# Tuning a nanobody against a Bifidobacterium DUF4176 protein

Target, a DUF4176 domain-containing protein: MKQSEQNSIKSEDTILPLGSVVKTRRDPGTLLVIIARAPLTVMHGTTGYFDYGAVQFPYGMTDPAKIVFFNRQDVTEMVFMGYINAEELSYERRFDEVTKSTSYPHLHL

Starting nanobody: QLQLVESGGGLVQAGGSMRLSCAASRNIRDLQLGWHRQAPGKQRELVAKINQENAAAADSVKGRFTISRDNTKNTVYLQMNSLKVEDTAVYYCAAYPRKKVKLYWGQGTQVTVSS

Co-folded model of the target and the binder:
């Protein structure tokens, strides 16, 4: 009964498309536009990746230093889903496998 | 709470066509929706996805399957053309909620393609 309606664990972890607009737990009043997936950055001296890099709606990237990095688990709301096509669906399907094969650590907030 | 009910499955000959429907219990205008399928002994796979502005089908069914929606009827469709025996599966409708907590699934509808 409940399991068929809520087989959600793997599906709700699917990476979002570029151009998606989200809210995050850390700054719930700010709309963020996803502009990068698996971006590399440095946090506490460690080079690694987050699921997303994003900029503030409606301003965009006025300063590369202001890109906000976060993961799927940090997203509390998807306001708008970005453009999808067959290539995007393929990228989403393979995202976890490809990112796990890298030598870079998955960073967390 | 959102509920999804699939219909339209059944038996069809290879080369034939079939349309699946997924009725939603509330307004779907701002939702992302999709169709997934699971063949016996295989993992569930995404078949097609639709957001507010556009739609796409997975490579495995590209050119043969089309997802669409009718927001006035709160219904999502999967038009399946040029069906092949390997398309035999249980087809599930799914909705991606605005909140991250859970994905909503229908109960599934069986599609069987006979040669």
């Amino acid at each position: 009964m409940k399991q068929s309606e809520q087989n959600s664990i793997k599906s709700e972890d699917t990476i979002l498309p570029l151009g998606s607009v989200v809210k995050t737990r850390r700054d719930p009043g700010t709309l963020l536009v996803i502009i990068a997936r698996a971006p590399l950055t440095v946090m506490h001296g460690t080079t690694g990746y987050f699921d997303y890099g994003a900029v503030q709606f409606p301003y965009g990237m006025t300063d590369p230093a202001k890109i906000v990095f976060f993961n799927r688990q940090d997203v509390t709301e998807m306001v708008f889903m970005g453009y999808i096509n067959a290539e995007e669906l393929s990228y989403e399907r393979r995202f976890d496998e490809v990112t796990k094969s890298t030598s870079y650590p998955h960073l967390h907030l | 709470q959102l509920q999804l009910v699939e219909s339209g499955g059944g038996l069809v000959q290879a080369g034939g066509s079939m349309r699946l429907s997924c009725a939603a219990s509330r307004n779907i205008r701002d939702l992302q929706l999709g169709w997934h399928r699971q063949a016996p002994g295989k993992q569930r796979e995404l078949v097609a996805k639709i957001n507010q502005e556009n739609a796409a089908a997975a490579d495995s069914v590209k050119g043969r399957f089309t997802i669409s929606r009718d927001n006035t009827k709160n219904t999502v469709y999967l038009q399946m053309n040029s069906l092949k025996v390997e398309d035999t599966a249980v087809y599930y409708c799914a909705a991606y909620p605005r909140k991250k907590v859970k994905l909503y699934w229908g109960q599934g509808t069986q599609v069987t393609v006979s040669s």

The site centers on a target strand, Thr76 to Phe80, and the following loop, Met81 to Asn85. A helix contributes Leu89 and Glu92, and an N-terminal loop lies nearby. Residues are numbered sequentially along each chain, without an antibody scheme.

All structures and outcomes here are computed predictions, untested by experiment.

## Trial 1: Lys49 and Lys100

Is it worth giving the binder isoleucine in place of Lys49 and methionine in place of Lys100?

Result: Probably not; predicted binding falls sharply.

In CDR2, Lys49 rests against the target's Met81, Ile84 and Leu89 and forms a salt bridge with Glu92. Lys100, in CDR3, only grazes target Thr76. The variant cannot be placed reliably, and this trial cannot separate the two mutations.

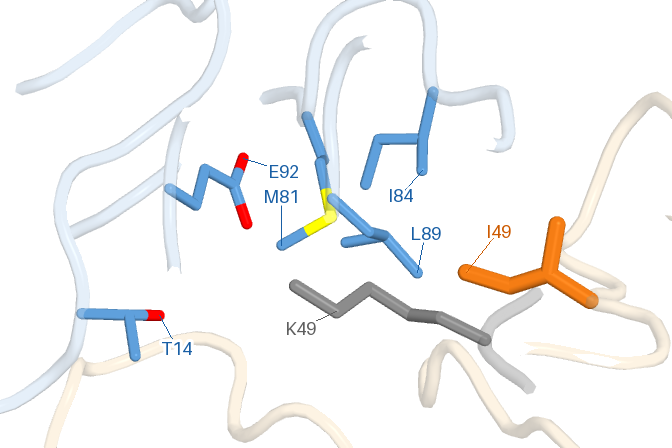
Isoleucine (orange) in place of Lys49 (gray), with target residues including Leu89 and Glu92 (blue). Here and below, any dashes link polar atoms that lie close in one sampled model; some don't hold up in repeat predictions, and the text doesn't count them.

## Trial 2: Val101

How does proline in place of Val101 look for binding?

Result: Promising; predicted binding improves.

The CDR3 valine merely brushes target Glu12, whereas proline settles against Val75, Thr76 and Glu77. Binder Tyr96 and Leu103 gain contact with target Thr14, and Leu103 leaves Ser11. Proline's ring may hold the loop in a shape that suits the strand. The mutation is kept.

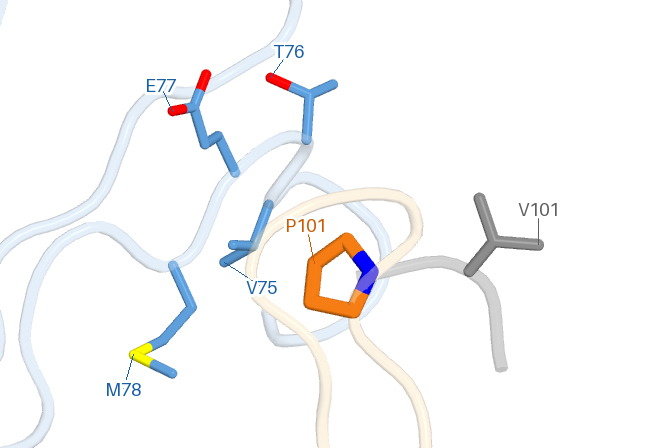
Proline in place of Val101 near target Val75 to Met78, with the old binder overlaid on the new pose.

## Trial 3: Leu103

Where does arginine in place of Leu103 land relative to the best design so far?

Result: Far below it in predicted binding.

Leucine in CDR3 leans on target Thr14; arginine only skims Glu12. Binder Tyr96 also loses Thr14, and Arg98 loses target Val79. A long, charged side chain seems to fit poorly here.

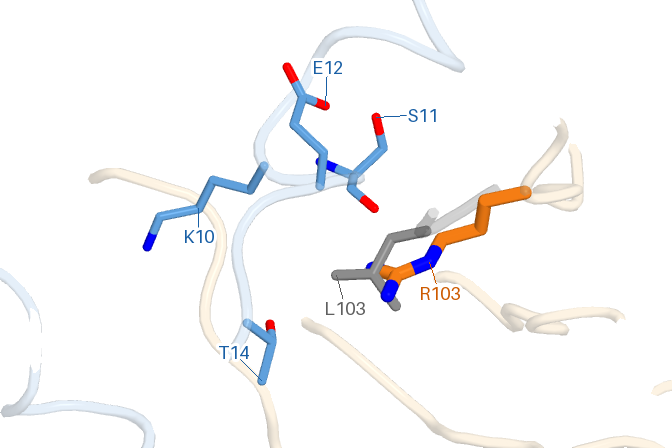
Arginine in place of Leu103, near target Glu12 and Thr14.

## Trial 4: Asn51 and Ala55

Arginine in place of Asn51, with isoleucine in place of Ala55, would impair recognition. True?

Result: True; recognition is predicted to suffer badly.

In CDR2, Asn51 touches target Met81 and hydrogen-bonds to the Gly82 backbone, while Ala55 hardly reaches Ile84. Both replacements add bulk, but without a dependable pose, contacts cannot explain the loss.

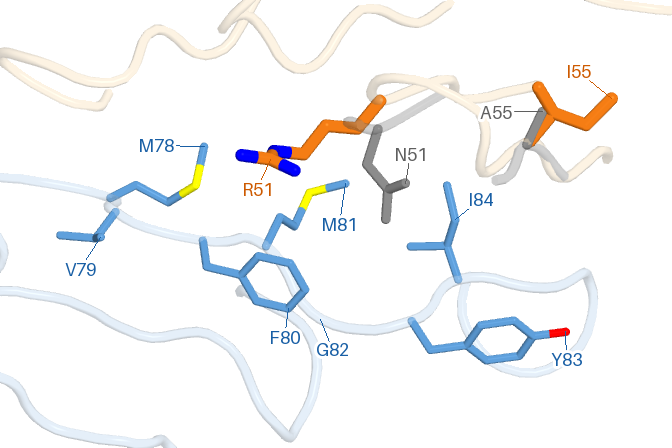
Arginine and isoleucine in place of Asn51 and Ala55, along target Met78 to Ile84.

## Trial 5: Lys49

True or false: with isoleucine in place of Lys49 alone, the nanobody binds less tightly?

Result: True; it is predicted to bind far less tightly.

Again no trustworthy pose emerges, so this mutation suffices for the damage. Lysine probably does two jobs: its carbon chain covers target Ile84 and Leu89 while its charged tip pairs with Glu92. Isoleucine offers only hydrophobic surface.

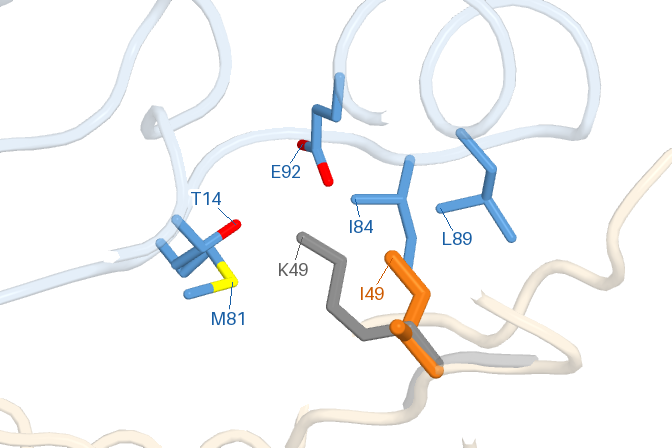
Isoleucine in place of Lys49, overlaid on the earlier pose near target Ile84, Leu89 and Glu92.

## Trial 6: Gln32 and Asn51

Are serine in place of Gln32 and tyrosine in place of Asn51 worth making?

Result: Probably, yes. A large gain in binding is predicted.

Tyrosine extends asparagine's Met81 contact to target Met78 and Phe80, and the backbone hydrogen bond moves from Gly82 to Met81. In CDR1, serine keeps glutamine's contact with Met81 but gives up Met78. Aromatic rings pair well with methionine and phenylalanine, and serine may make room, though neither mutation's share is isolated. Both are carried forward.

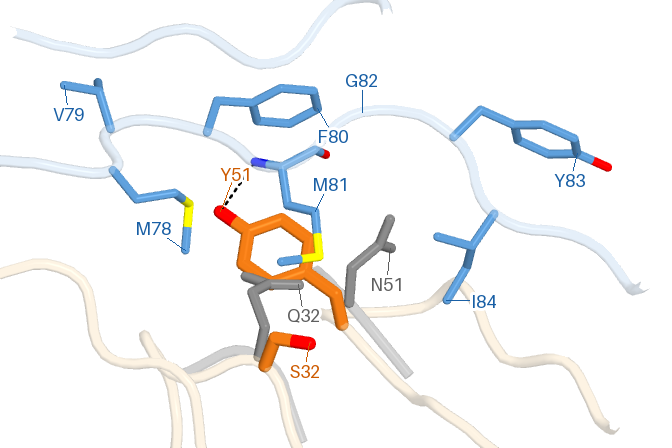
Serine and tyrosine in place of Gln32 and Asn51, near target Met78, Phe80 and Met81.

## Trial 7: Ser32

How does lysine in place of Ser32 look?

Result: Poor; modelled binding deteriorates greatly.

Lysine keeps target Met81, reaches Met78 and forms a salt bridge with Asp13. However, binder Tyr96 and Leu103 both lose target Thr14. The longer side chain may disturb CDR3, costing more than the charge pair earns.

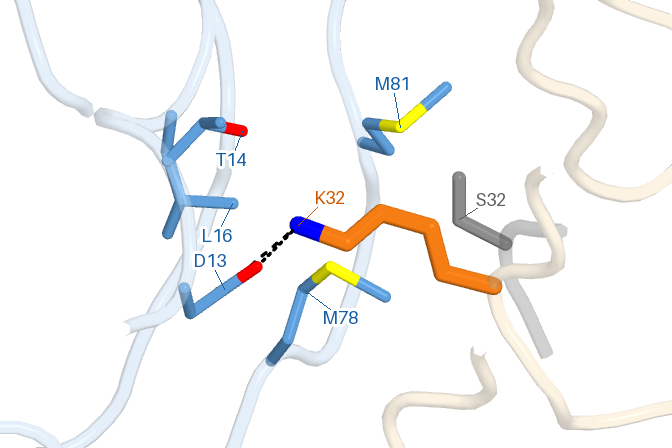
Lysine in place of Ser32, near target Asp13, Met78 and Met81.

## Trial 8: Tyr51 and Arg98

Where does the design land with phenylalanine in place of Tyr51 and leucine in place of Arg98?

Result: Its predicted binding is far below that of the best design so far.

Phenylalanine still touches target Met81 but loses Met78, Phe80 and the hydrogen bond. In CDR3, leucine preserves arginine's backbone bond to target Met78 but loses Val79 and the Glu77 salt bridge. Either mutation could be responsible.

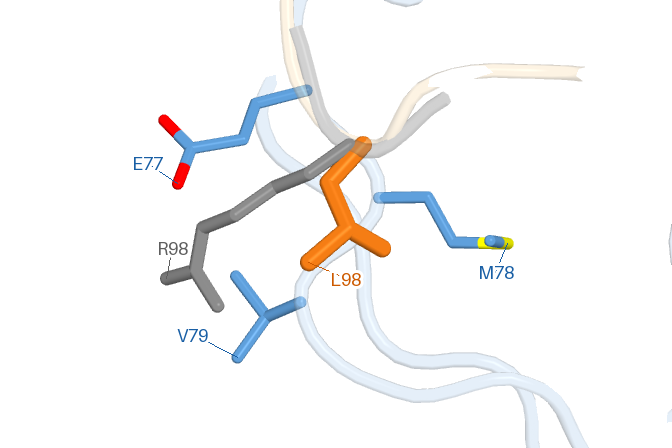
Leucine in place of Arg98, beside target Glu77, Met78 and Val79.

## Trial 9: Ala57

Leucine in place of Ala57 would impair recognition. True?

Result: Not true; predicted recognition stays about steady.

Either side chain at this CDR2 position only grazes target Ala86 and Leu89, so the added hydrophobic surface apparently goes unused. Alanine stays.

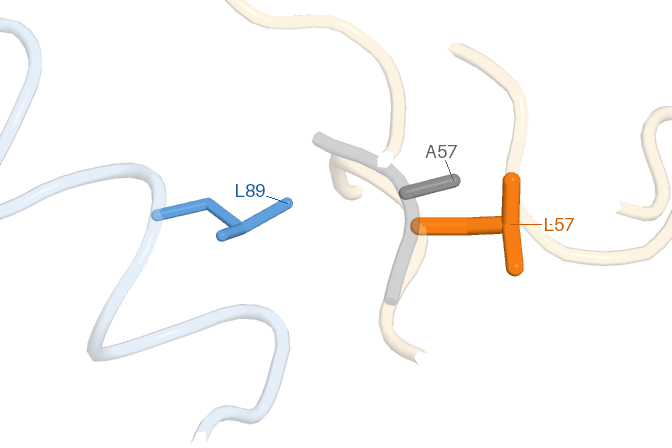
Leucine in place of Ala57, near target Leu89.

## Trial 10: Tyr51 and Pro101

True or false: phenylalanine in place of Tyr51, with valine in place of Pro101, loosens binding?

Result: True; computed binding is much weaker.

Phenylalanine retains target Met78, Phe80 and Met81 but lacks tyrosine's hydrogen bond. Valine gives up proline's close fit against Val75 to Glu77, and binder Tyr96 and Leu103 lose target Thr14. Undoing trial 2 probably contributes, leaving the value of tyrosine's hydroxyl uncertain.

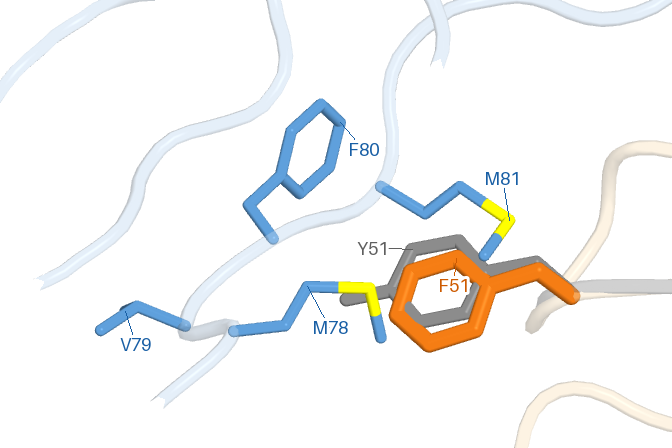
Phenylalanine in place of Tyr51, beside target Met78 to Met81.

## Trial 11: Arg98

Is lysine in place of Arg98 worth it?

Result: Not for binding; little change is expected.

Lysine keeps the backbone bond to target Met78 while losing Val79 and the Glu77 salt bridge. That bridge therefore appears dispensable, at least while the positive charge remains. Arginine stays.

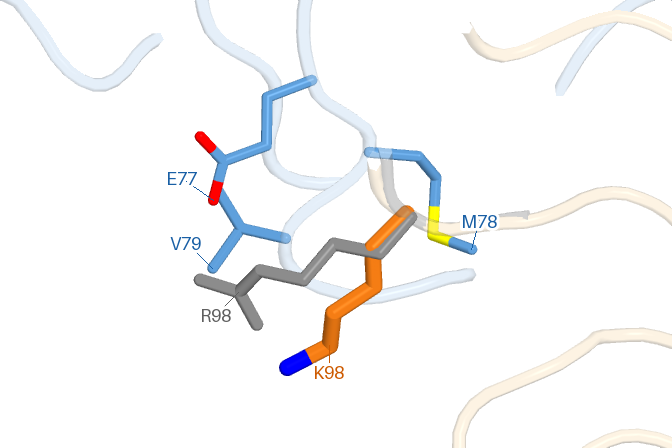
Lysine in place of Arg98, beside target Glu77 to Val79.

## Trial 12: Arg98

How does leucine in place of Arg98 look on its own?

Result: Poor; predicted binding drops steeply.

Like lysine, leucine keeps the backbone bond without the salt bridge. It also presses against target Met78, which binder Tyr51 no longer touches, and Tyr96 loses target Thr14. The contrast suggests that positive charge near Glu77 matters, that leucine disrupts neighboring packing, or both.

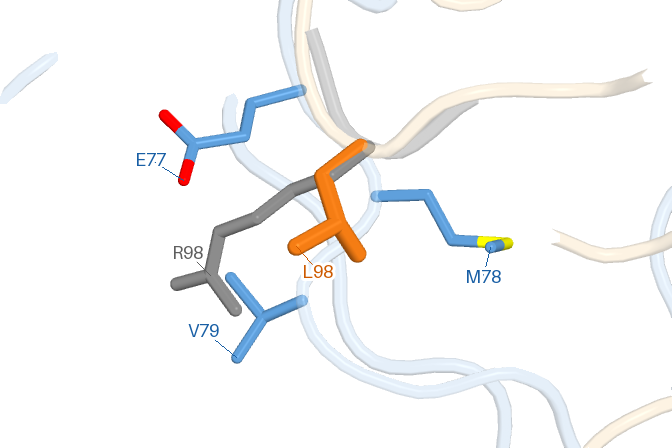
Leucine in place of Arg98, beside target Glu77 to Val79.

## Trial 13: Tyr51 and Ala58

Where do glycine in place of Tyr51 and tyrosine in place of Ala58 leave the design?

Result: Far below the best design so far in modelled binding.

Glycine forfeits the ring's packing and hydrogen bond, scarcely touching target Met81 and Ile84. In CDR2, Tyr58 reaches target Ser90 and Arg93, where alanine made only glancing contact with the helix. This and other new contacts apparently cannot make up for Tyr51, though Tyr58 could carry its own cost.

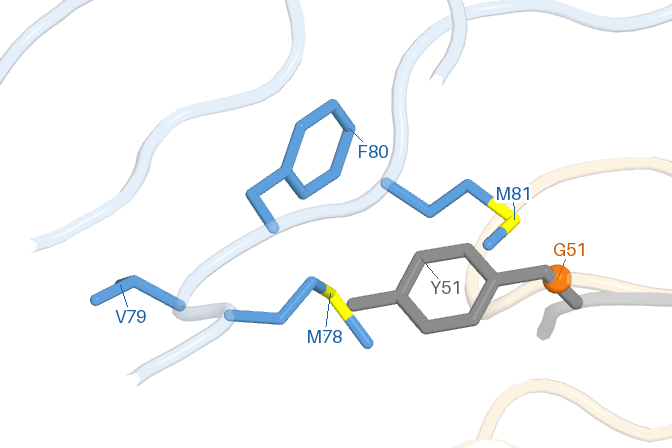
Glycine in place of Tyr51, beside target Met78 to Met81.

## Trial 14: Tyr51

Isoleucine in place of Tyr51 would impair recognition. True?

Result: True; a severe loss is predicted.

Isoleucine contacts target Met81 and Ile84 but misses Met78, Phe80 and the hydrogen bond. Binder Lys49 also loses Met81. Hydrophobicity alone seems insufficient without tyrosine's reach, flat ring or hydroxyl.

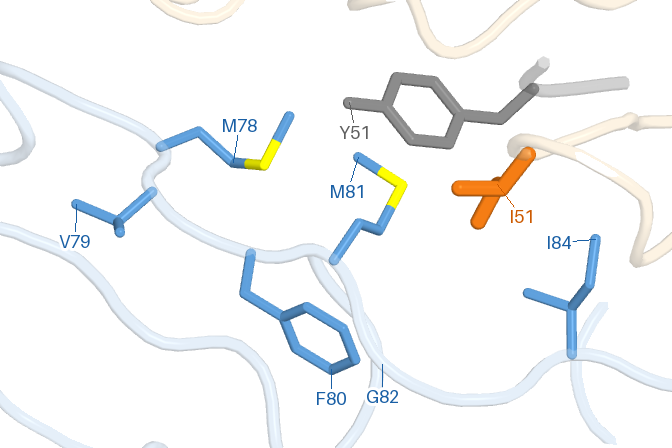
Isoleucine in place of Tyr51, near target Met78, Phe80, Met81 and Ile84.

## Trial 15: Asn54

True or false: arginine in place of Asn54 weakens binding?

Result: False; predicted binding is roughly equal.

The CDR2 asparagine lies against target Tyr83 and Ile84 and bonds to the Ile84 backbone. Arginine bonds instead to the Met81 and Gly82 backbone, apparently an even trade. Asparagine stays.

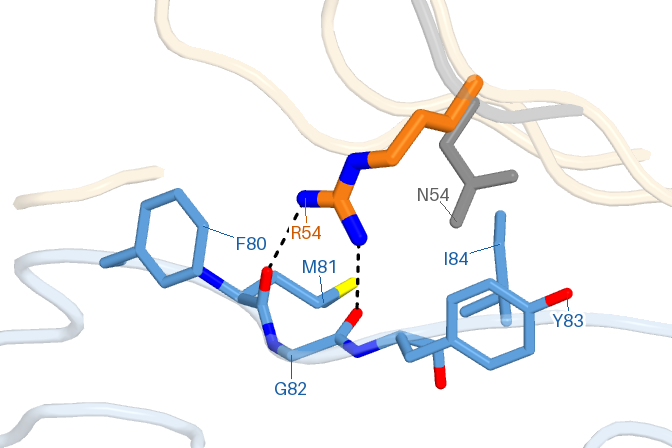
Arginine in place of Asn54, along target Phe80 to Ile84.

## Trial 16: Ala55 and Arg98

Are serine in place of Ala55 and tyrosine in place of Arg98 worthwhile?

Result: Probably not; binding is predicted to fall a long way.

Serine, like alanine, only brushes target Ile84. Tyrosine touches Glu77 but loses the salt bridge and the Met78 backbone bond, while other CDR3 residues lose target Thr14 and Thr76. Position 98 is the likelier cause, though it is not isolated here.

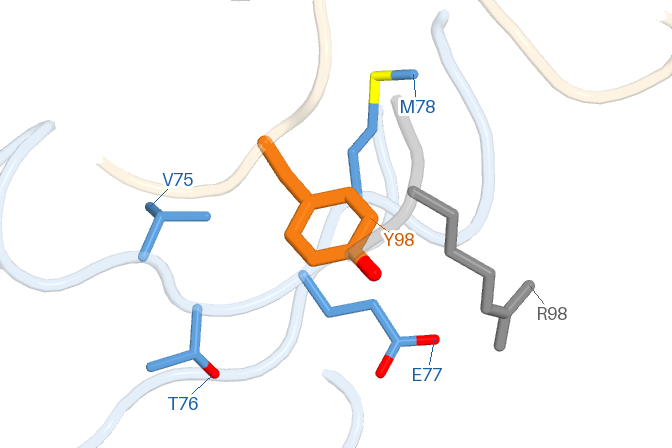
Tyrosine in place of Arg98 near target Val75 to Met78, with the old binder overlaid on the new pose.

## What this target wants

The best design overall carries Ser32, Tyr51 and Pro101. Its interface is confidently modelled, and its predicted binding is far better than the starting nanobody's.

Final sequence: QLQLVESGGGLVQAGGSMRLSCAASRNIRDLSLGWHRQAPGKQRELVAKIYQENAAAADSVKGRFTISRDNTKNTVYLQMNSLKVEDTAVYYCAAYPRKKPKLYWGQGTQVTVSS

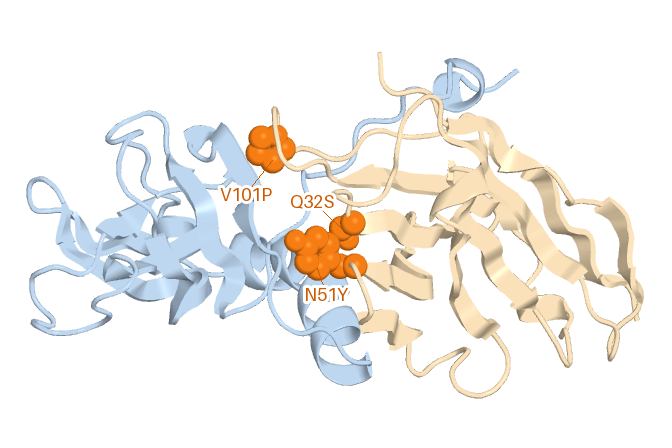
The final complex, with the target pale blue, the binder pale orange and the mutated side chains as orange spheres.

The predictions favor tyrosine at binder position 51, covering the target's Met78, Phe80 and Met81, together with a small residue at 32. On one side, Lys49 spans hydrophobic surface to reach target Glu92. On the other, they favor arginine or lysine at 98 near target Glu77, proline at 101 against the strand, and Tyr96 and Leu103 against target Thr14.

Positions 54 and 57 tolerate the replacements tried, without gain. The predictions argue against isoleucine at 49 or 51, leucine at 98, and long, positively charged side chains at 32 or 103.